Biochemist: The target is a DUF386 domain-containing protein from Fusobacterium. The site spans several strands and neighbouring loops, mixing charged and hydrophobic side chains.

The target sequence is: MIVGKLKDIGLYKGLSKNLDKAIDSILKEEYKKGNVGKNEIDGEKVFFNVQEIEATKDVEEALFETHKKYIDIQIVIDGVENYGVLLSDEGLEVAEPFNYENDFGLFKKSPETIFTLCPEDFIIFFTDEPHMPCLKVNEKKSIKKVVYKIEK

The starting binder, a nanobody, is: QVQLQESGGGLVQAGGSLRLSCAASGGTSRIFAMGWFRQAPGKEREFVAASNLYSGAIYYADSVRGRFTISRDNAKNTVYLEMNSLKPEDTAVYYCAASNFYSDVFMERSDFNFWGQGTQVTVSS

Here is the predicted structure of the unmutated complex.
Amino acid sequence: MIVGKLKDIGLYKGLSKNLDKAIDSILKEEYKKGNVGKNEIDGEKVFFNVQEIEATKDVEEALFETHKKYIDIQIVIDGVENYGVLLSDEGLEVAEPFNYENDFGLFKKSPETIFTLCPEDFIIFFTDEPHMPCLKVNEKKSIKKVVYKIEK
Amino acid sequence: QVQLQESGGGLVQAGGSLRLSCAASGGTSRIFAMGWFRQAPGKEREFVAASNLYSGAIYYADSVRGRFTISRDNAKNTVYLEMNSLKPEDTAVYYCAASNFYSDVFMERSDFNFWGQGTQVTVSS
């Protein structure tokens, strides 16, 4: 997991070719020009999803999710978003078994740490790193966000 | 088995409004998304709007953005499509769709695995 400012995301180039393509796309601000839904950078290897979230949610209604195929770079375009994070996958109660076709599993757990992301911030979740997105900051609000999906 | 029931279709003048509803019932799987597709005579079924019931993400086809609004009632497992400023080109059978698997985006037919019977919307000039 890496948290930082979008202006500094170039410091993290050199980890993989696919991650470098996503970072280059971010530095060009291509995510600001994307259509809602899927926007391809390199087919299924690197793309970003533009999402309009109707309302952020309370921690009590949220679950941790994991991925095994794709690394996520999470960016808030409009609004603010809290993220629940865990350093360990121990003691996770399975809510939905992992589905390899969807690259997705859900777990019940209280977050150990909550990060607040504003526009100009990013967070990278590597594969197998549990994360709880779309949490409210003070009150439930609409947000616009981007998720880069990077095949590891 | 998840079953979907549409209602609210009908005949309306151009510039008018309709509200469609779709209720999901049955089945034991979590429903991750519900949405609307439409099919005009001689055309392929096309995406209209969807709501990710887990994340709260919402999606619209470009042709309906600003005119149609998708909303939901979580207590009733129901989604609504409020259709405003209707045009003759909106004439179609409208199908409710649902998915019991996660996706980051719900905009393609393959993203949905449950389908309703459809309700006719006719917009006269």
């Amino acid at each position: 997991m890496i948290v930082g400012k979008l202006k500094d995301i170039g410091l993290y180039k050199g980890l993989s070719k696919n991650l470098d393509k996503a970072i280059d796309s971010i530095l060009k601000e291509e995510y600001k020009k994307g259509n809602v839904g899927k926007n391809e950078i390199d087919g299924e290897k690197v793309f970003f999803n533009v999402q309009e979230i109707e309302a952020t949610k309370d921690v009590e209604e949220a679950l941790f999710e994991t991925h095994k195929k794709y690394i996520d770079i999470q960016i808030v375009i409009d609004g603010v978003e809290n993220y629940g994070v865990l350093l360990s996958d121990e003691g996770l109660e399975v809510a939905e078994p992992f589905n390899y076709e969807n690259d997705f599993g859900l777990f019940k757990k209280s977050p150990e740490t909550i990060f607040t992301l504003c526009p100009e911030d990013f967070i990278i979740f590597f594969t197998d790193e549990p994360h709880m997105p779309c949490l409210k900051v003070n009150e439930k609000k609409s947000i616009k966000k981007v998720v880069y999906k990077i095949e590891k | 088995q998840v079953q979907l029931q549409e209602s609210g279709g009908g005949l309306v003048q151009a510039g008018g409004s309709l509200r469609l509803s779709c209720a999901a019932s049955g089945g034991t799987s979590r429903i991750f998304a519900m949405g609307w597709f439409r099919q005009a005579p001689g055309k392929e079924r096309e995406f209209v709007a969807a709501s990710n019931l887990y994340s709260g993400a919402i999606y619209y086809a470009d042709s309906v953005r600003g005119r149609f609004t998708i909303s939901r009632d979580n207590a009733k497992n129901t989604v609504y499509l409020e259709m405003n400023s209707l045009k003759p080109e909106d004439t179609a059978v409208y199908y409710c769709a649902a998915s019991n698997f996660y996706s980051d985006v719900f905009m393609e037919r393959s993203d949905f695995n449950f389908w309703g019977q459809g309700t006719q919307v006719t917009v006269s000039s």

Structural biologist: Every structure and binding effect here is computed rather than measured. Numbering runs sequentially along each chain, without an antibody scheme, and all changes are in the binder.

Biochemist: The first trial is D104→E in CDR3, where the aspartate forms a salt bridge with target K149 and a backbone hydrogen bond to Q51. Does the variant hold on more tightly?

Structural biologist: The prediction is yes, so it becomes the parent, the design that further changes build on. Glutamate loses the Q51 bond but keeps the bridge and packs against K149, probably helped by its extra reach.

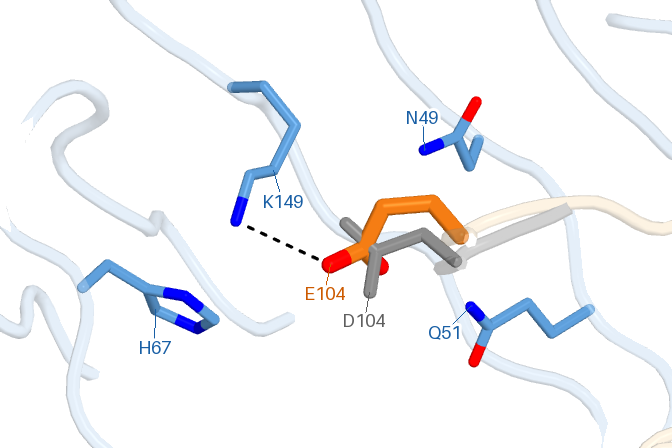
D104→E near target N49, Q51 and K149, with the old side chain gray, the new orange and target residues blue. Only one of the repeated predictions is pictured each time, with dashes for its possible hydrogen bonds; the discussion ignores those that don't recur across predictions.

Biochemist: Next come R30→I, Y54→A, Y59→V and F101→N. R30 pairs with target E96, Y54 contacts K57, E65, F104 and L106, Y59 rests on V36, and F101 grazes N102. Is binding worse or better?

Structural biologist: Predicted to be far worse, with no reliable placement on the target. Losing aromatic packing and a salt bridge could explain it, though no single change is isolated.

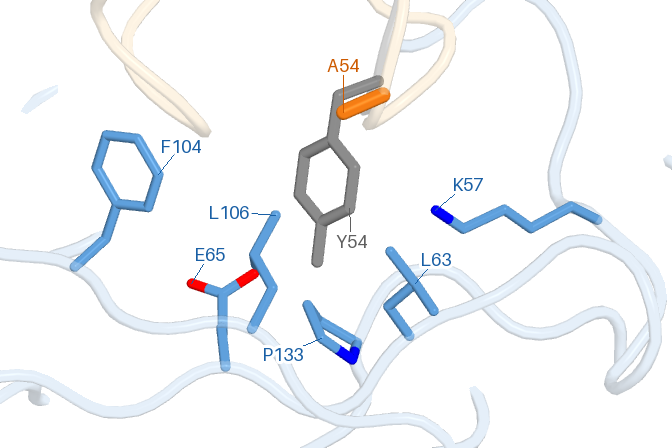
Y54→A near target K57, E65, F104 and L106.

Biochemist: Estimate the effect of Y54→L, G56→S, F101→L and E104→S. Besides the contacts just described, G56 pairs backbones with target E54.

Structural biologist: They likely impair binding. S56 gains a hydrogen bond to target A55 and S104 to N49 and Q51, but the K149 bridge goes, as do Y54's contacts with target E65 and F104. Those losses probably outweigh the gains.

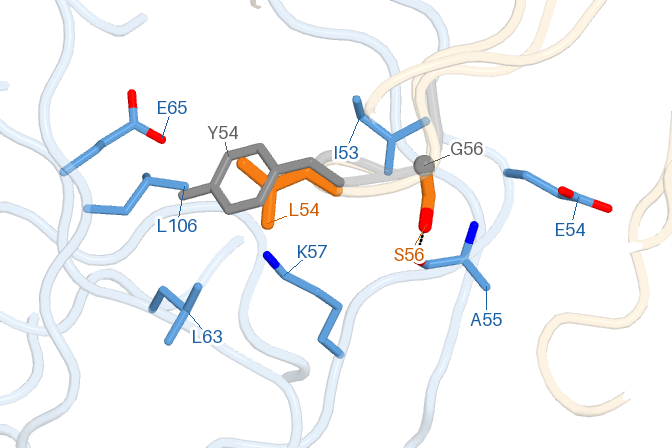
Y54→L and G56→S near target E54, A55, K57 and L106.

Biochemist: How does affinity respond to G56→T, F101→Q, S103→R and N113→D? G56 has its backbone bond and F101 its marginal contact; the others have no stable target partner.

Structural biologist: Predicted affinity rises, and all four carry forward. T56 adds hydrogen bonds to the backbone of target E54 and A55, Q101 bonds to N99, and R103 to N102, while D113 stays unengaged. These polar contacts plausibly outweigh the loss of R30's bridge to target E96.

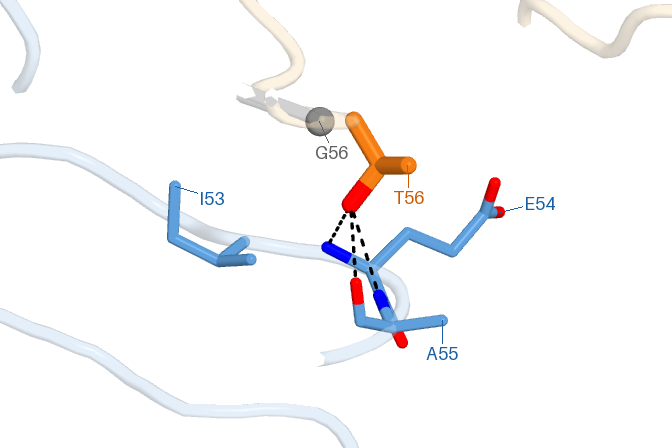
G56→T beside target I53, E54 and A55.

Biochemist: Is binding gained or reduced with R30→H and F32→W in CDR1? R30 now only brushes target L63, while F32 lies against E96 and L106.

Structural biologist: Neither; it's computed as about unchanged, so the parent stays. Tryptophan covers the same residues and histidine makes no lasting contact, suggesting R30 contributes little here.

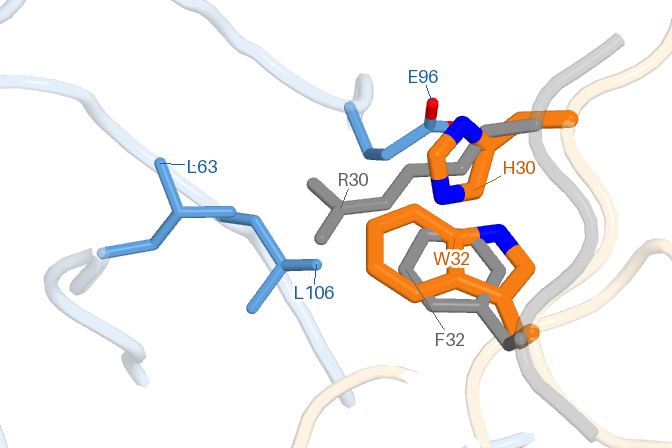
F32→W and R30→H near target L63, E96 and L106.

Biochemist: Now F32→W comes with L53→W, whose leucine has no regular target contact. Is the hold tighter?

Structural biologist: Seemingly not; the modelled grip stays similar, and neither is kept. W32 again meets target E96 and L106, and W53 finds no partner, so the added bulk apparently buys little.

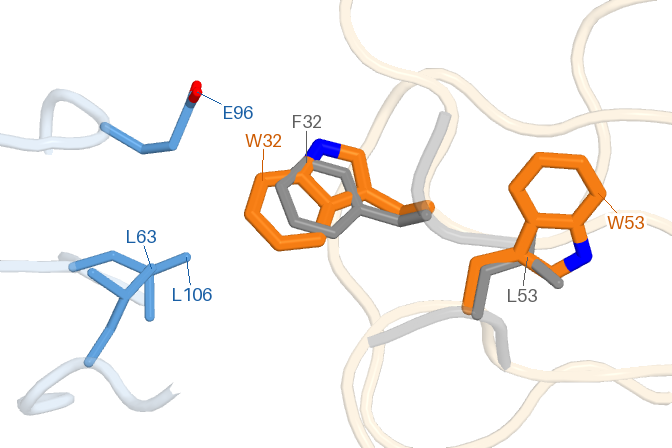
F32→W and L53→W with target L63, E96 and L106.

Biochemist: Take I31→N, S55→T, R103→Y and F112→Y. R103 bonds to target N102, S55 skims I53, A55 and K57, and the other two lack stable contacts. Worse or better?

Structural biologist: Much worse, by prediction. Y103 rests on target N102 without a hydrogen bond, and Q101 loses its bond to N99. Weaker anchoring to that loop may contribute, as might indirect effects from N31 and Y112, which remain unengaged.

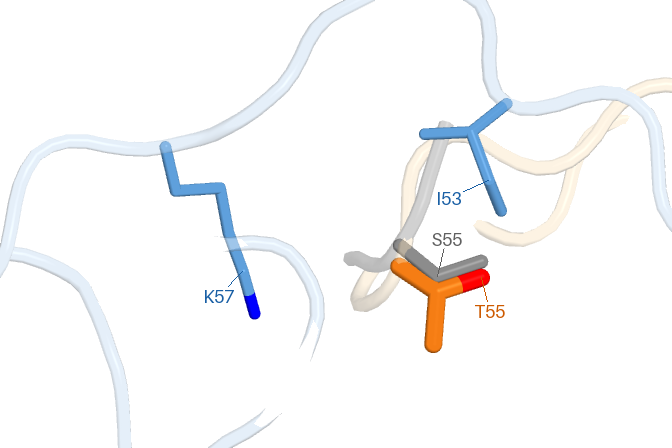
S55→T near target I53 and K57.

Biochemist: What is your estimate for F32→L, Y59→R, Y102→E and R103→G? Y102 lies against target F104 and L106, F32 against E96 and L106, Y59 against V36, and R103 against N102.

Structural biologist: They likely impair binding severely, and no convincing complex emerges. Three rings go, and two give way to charges beside hydrophobic target residues, presumably a poor match.

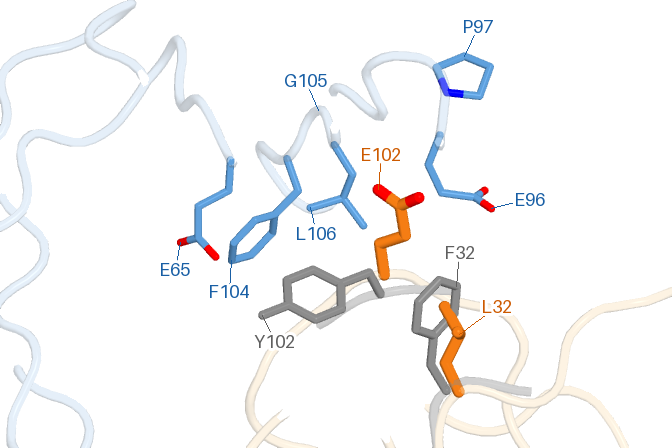
Y102→E and F32→L overlaid on the parent's pose, near target E96, F104 and L106.

Biochemist: Describe the effect of A57→T in CDR2, where alanine lightly touches target E52 and I53.

Structural biologist: Predicted affinity falls. Threonine presses against target Q51, and binder E104 loses its backbone bond to that residue, though it gains packing on K149. The branched side chain may crowd this spot.

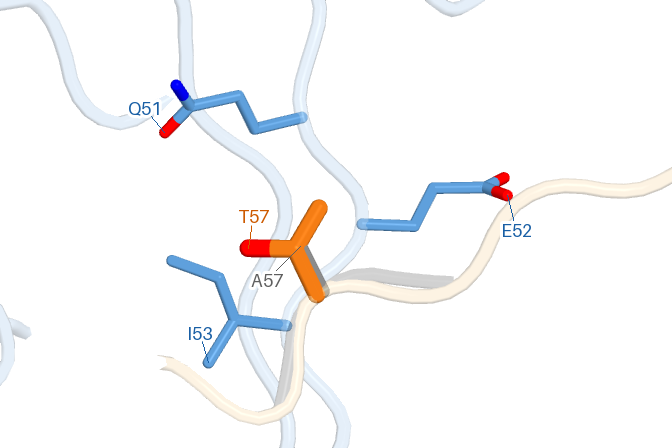
A57→T beside target Q51, E52 and I53.

Biochemist: Is binding gained or reduced with F32→W and N52→G? F32 still sits on target E96 and L106, and N52 has no persistent target contact.

Structural biologist: Gained, in the model, making this the new parent. W32 now also reaches target L63, while G52 makes no contact. Since tryptophan brings no predicted gain in its earlier pairings, glycine may let the loops settle differently, but neither change is tested alone.

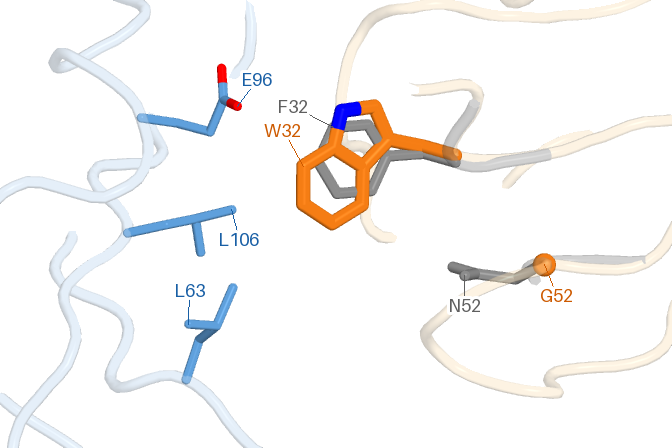
F32→W and N52→G with target L63, E96 and L106.

Biochemist: Consider W32→M, S55→W, Y59→D and Y102→R. The three rings pack as before, Y102 also bonds to target E65, and S55 has a backbone bond to K57. Does this variant grip more tightly?

Structural biologist: Seemingly not; its predicted grip loosens sharply, and its position becomes uncertain. Stripping three rings while enlarging a small residue probably spoils the fit.

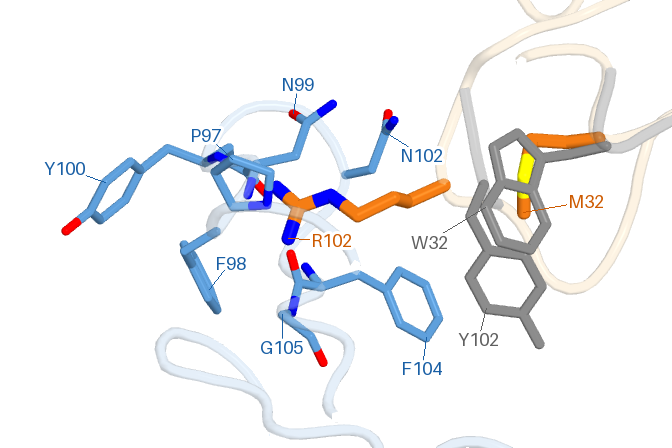
Y102→R and W32→M overlaid on the parent's pose, near target P97, N102 and F104.

Biochemist: Is binding worse or better with S55→T alone, given serine's backbone bond to target K57?

Structural biologist: Neither; the prediction is about the same, and serine stays. Threonine only brushes target I53, A55 and K57, so that bond appears dispensable.

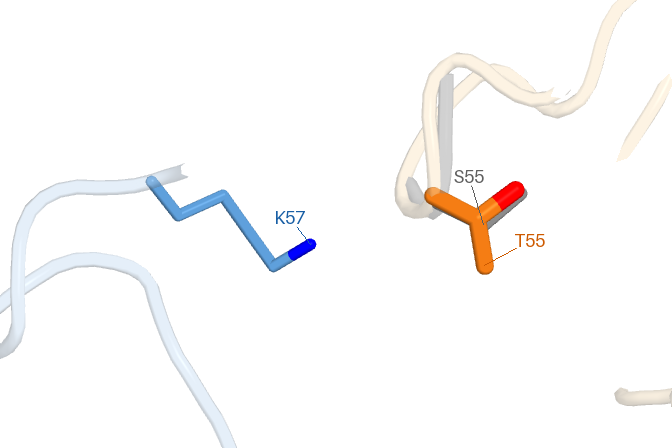
S55→T beside target K57.

Biochemist: Estimate the effect of Y102→R alone. The tyrosine bonds to target E65 and N102 and covers F104 and L106.

Structural biologist: It likely maintains binding, and the parent stands. Arginine still lies against target F104 and L106 and forms a salt bridge with E65. Its long chain and charged tip apparently substitute for the ring and hydroxyl.

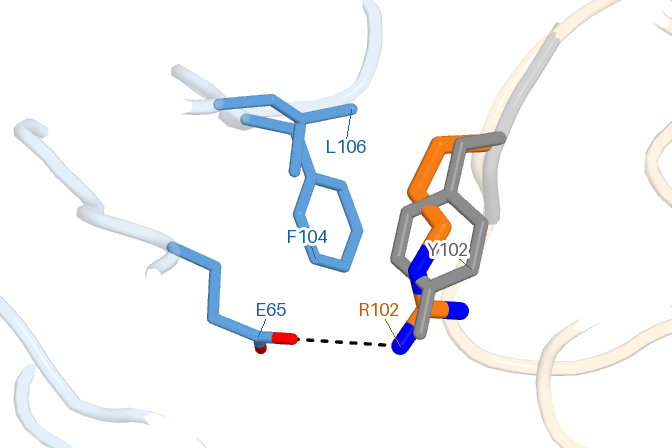
Y102→R near target E65, F104 and L106.

Biochemist: What happens to affinity with W32→F and Y54→D? W32 touches target L63, E96 and L106, while Y54 nestles against K57, A62 and L63.

Structural biologist: Predicted affinity falls. F32 misses target L63, and D54 scarcely reaches K57 and E61. Lost packing around L63 is a plausible cause.

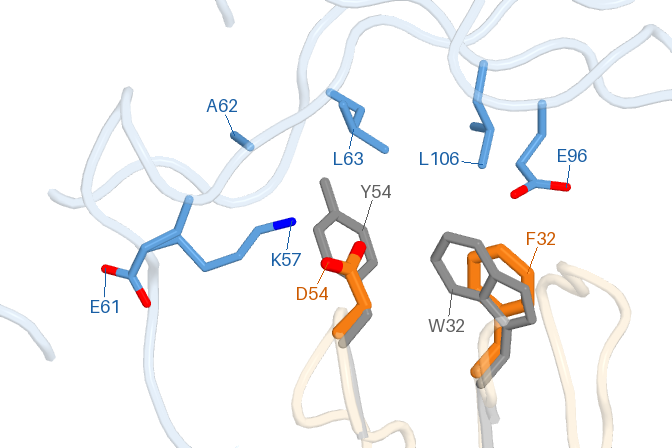
Y54→D and W32→F near target K57, E61, L63 and L106.

Biochemist: Next are T56→W, R103→H, E104→F and V105→Y. T56 bonds to target E54 and A55, R103 to N102, and E104 to N49, Q51 and K149; V105 touches G37 and N49. Is binding gained or reduced?

Structural biologist: Greatly reduced, as computed. The new rings find packing, on target A55, K149 and F47 among others, but H103 loses N102, and the K149 bridge and threonine's extra bonds disappear. Bulk seems a poor replacement for those polar contacts.

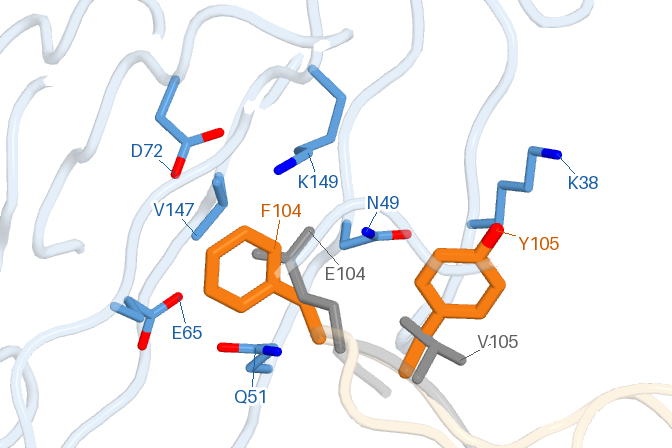
E104→F and V105→Y near target K38, N49, Q51 and K149.

Biochemist: Does Y54→D alone, replacing the ring against target K57, A62 and L63, tighten the hold?

Structural biologist: Seemingly not; the modelled grip loosens. Aspartate gains a salt bridge with target K57, but that apparently cannot repay the lost packing and the hydrogen bond to L63's backbone.

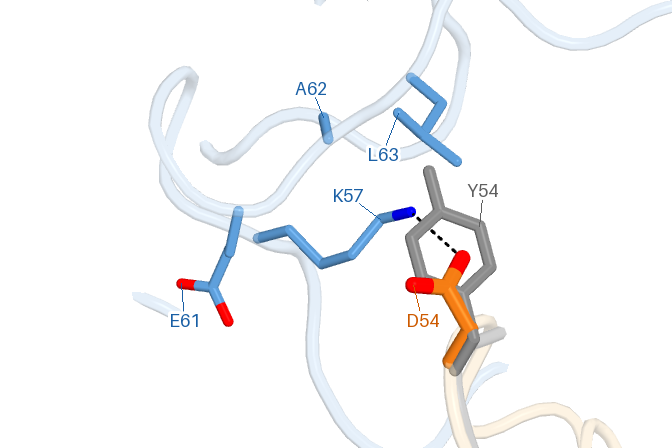
Y54→D near target K57, E61, A62 and L63.

Biochemist: With Q101→D, where glutamine bonds to target N99 and N102, is binding worse or better?

Structural biologist: Neither; expected binding is similar, and glutamine stays. Aspartate only grazes both residues, suggesting those bonds add little, perhaps because water competes for them.

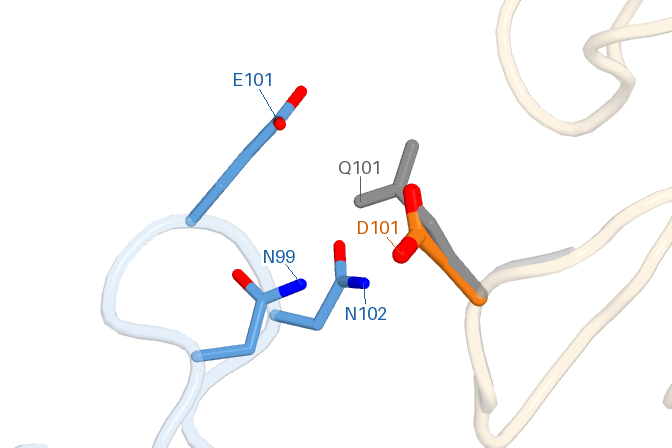
Q101→D near target N99, E101 and N102.

Biochemist: Estimate the effect of R30→Y and I58→P. R30 brushes target L63, and I58 pairs backbones with target E52.

Structural biologist: They likely impair binding badly, leaving no dependable bound arrangement. Proline lacks a backbone NH and disrupts strand pairing, making it the likelier cause, though it isn't tested separately.

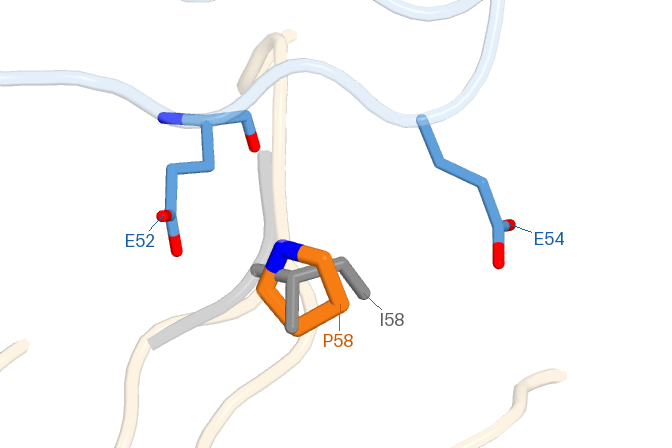
I58→P overlaid on the parent's pose, beside target E52 and E54.

Biochemist: Which design is best overall?

Structural biologist: The one carrying F32→W, N52→G, G56→T, F101→Q, S103→R, D104→E and N113→D. It is predicted to bind far better than the start, with a confidently modelled interface.

Its sequence is: QVQLQESGGGLVQAGGSLRLSCAASGGTSRIWAMGWFRQAPGKEREFVAASGLYSTAIYYADSVRGRFTISRDNAKNTVYLEMNSLKPEDTAVYYCAASNQYREVFMERSDFDFWGQGTQVTVSS

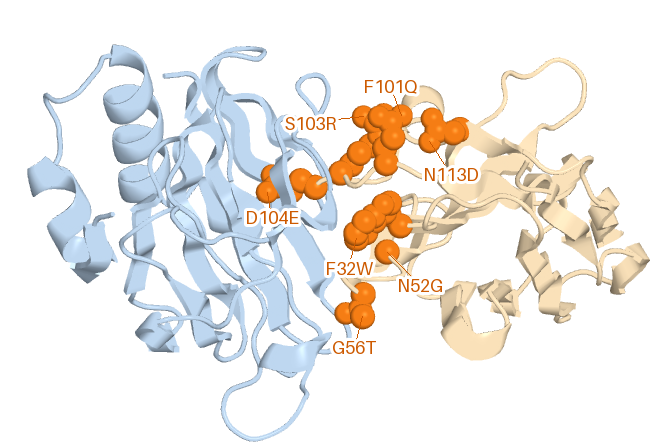
The final complex, with the target pale blue, the binder pale orange and side chains differing from the start as orange spheres.

Biochemist: So what does this target want from a binder?

Structural biologist: The predictions favor aromatic packing beside well-placed polar contacts. That means a ring at binder position 32 against target E96 and L106, tyrosine at 54 against L63, and glutamate at 104 reaching K149. Position 102 accepts tyrosine or arginine across target F104 and L106.

They also favor CDR2 backbone pairing, from T56 and I58 to target E54 and E52, with a small residue at 57. Binder G52, T56, Y59 on target V36 and R103 on target N102 belong to the preferred combination, though their evidence comes from grouped changes. Positions 30, 55 and 101 tolerate some substitution.

They disfavor aspartate at 54, threonine at 57 and probably proline at 58, along with removing several rings at once or trading the polar anchors for bulk.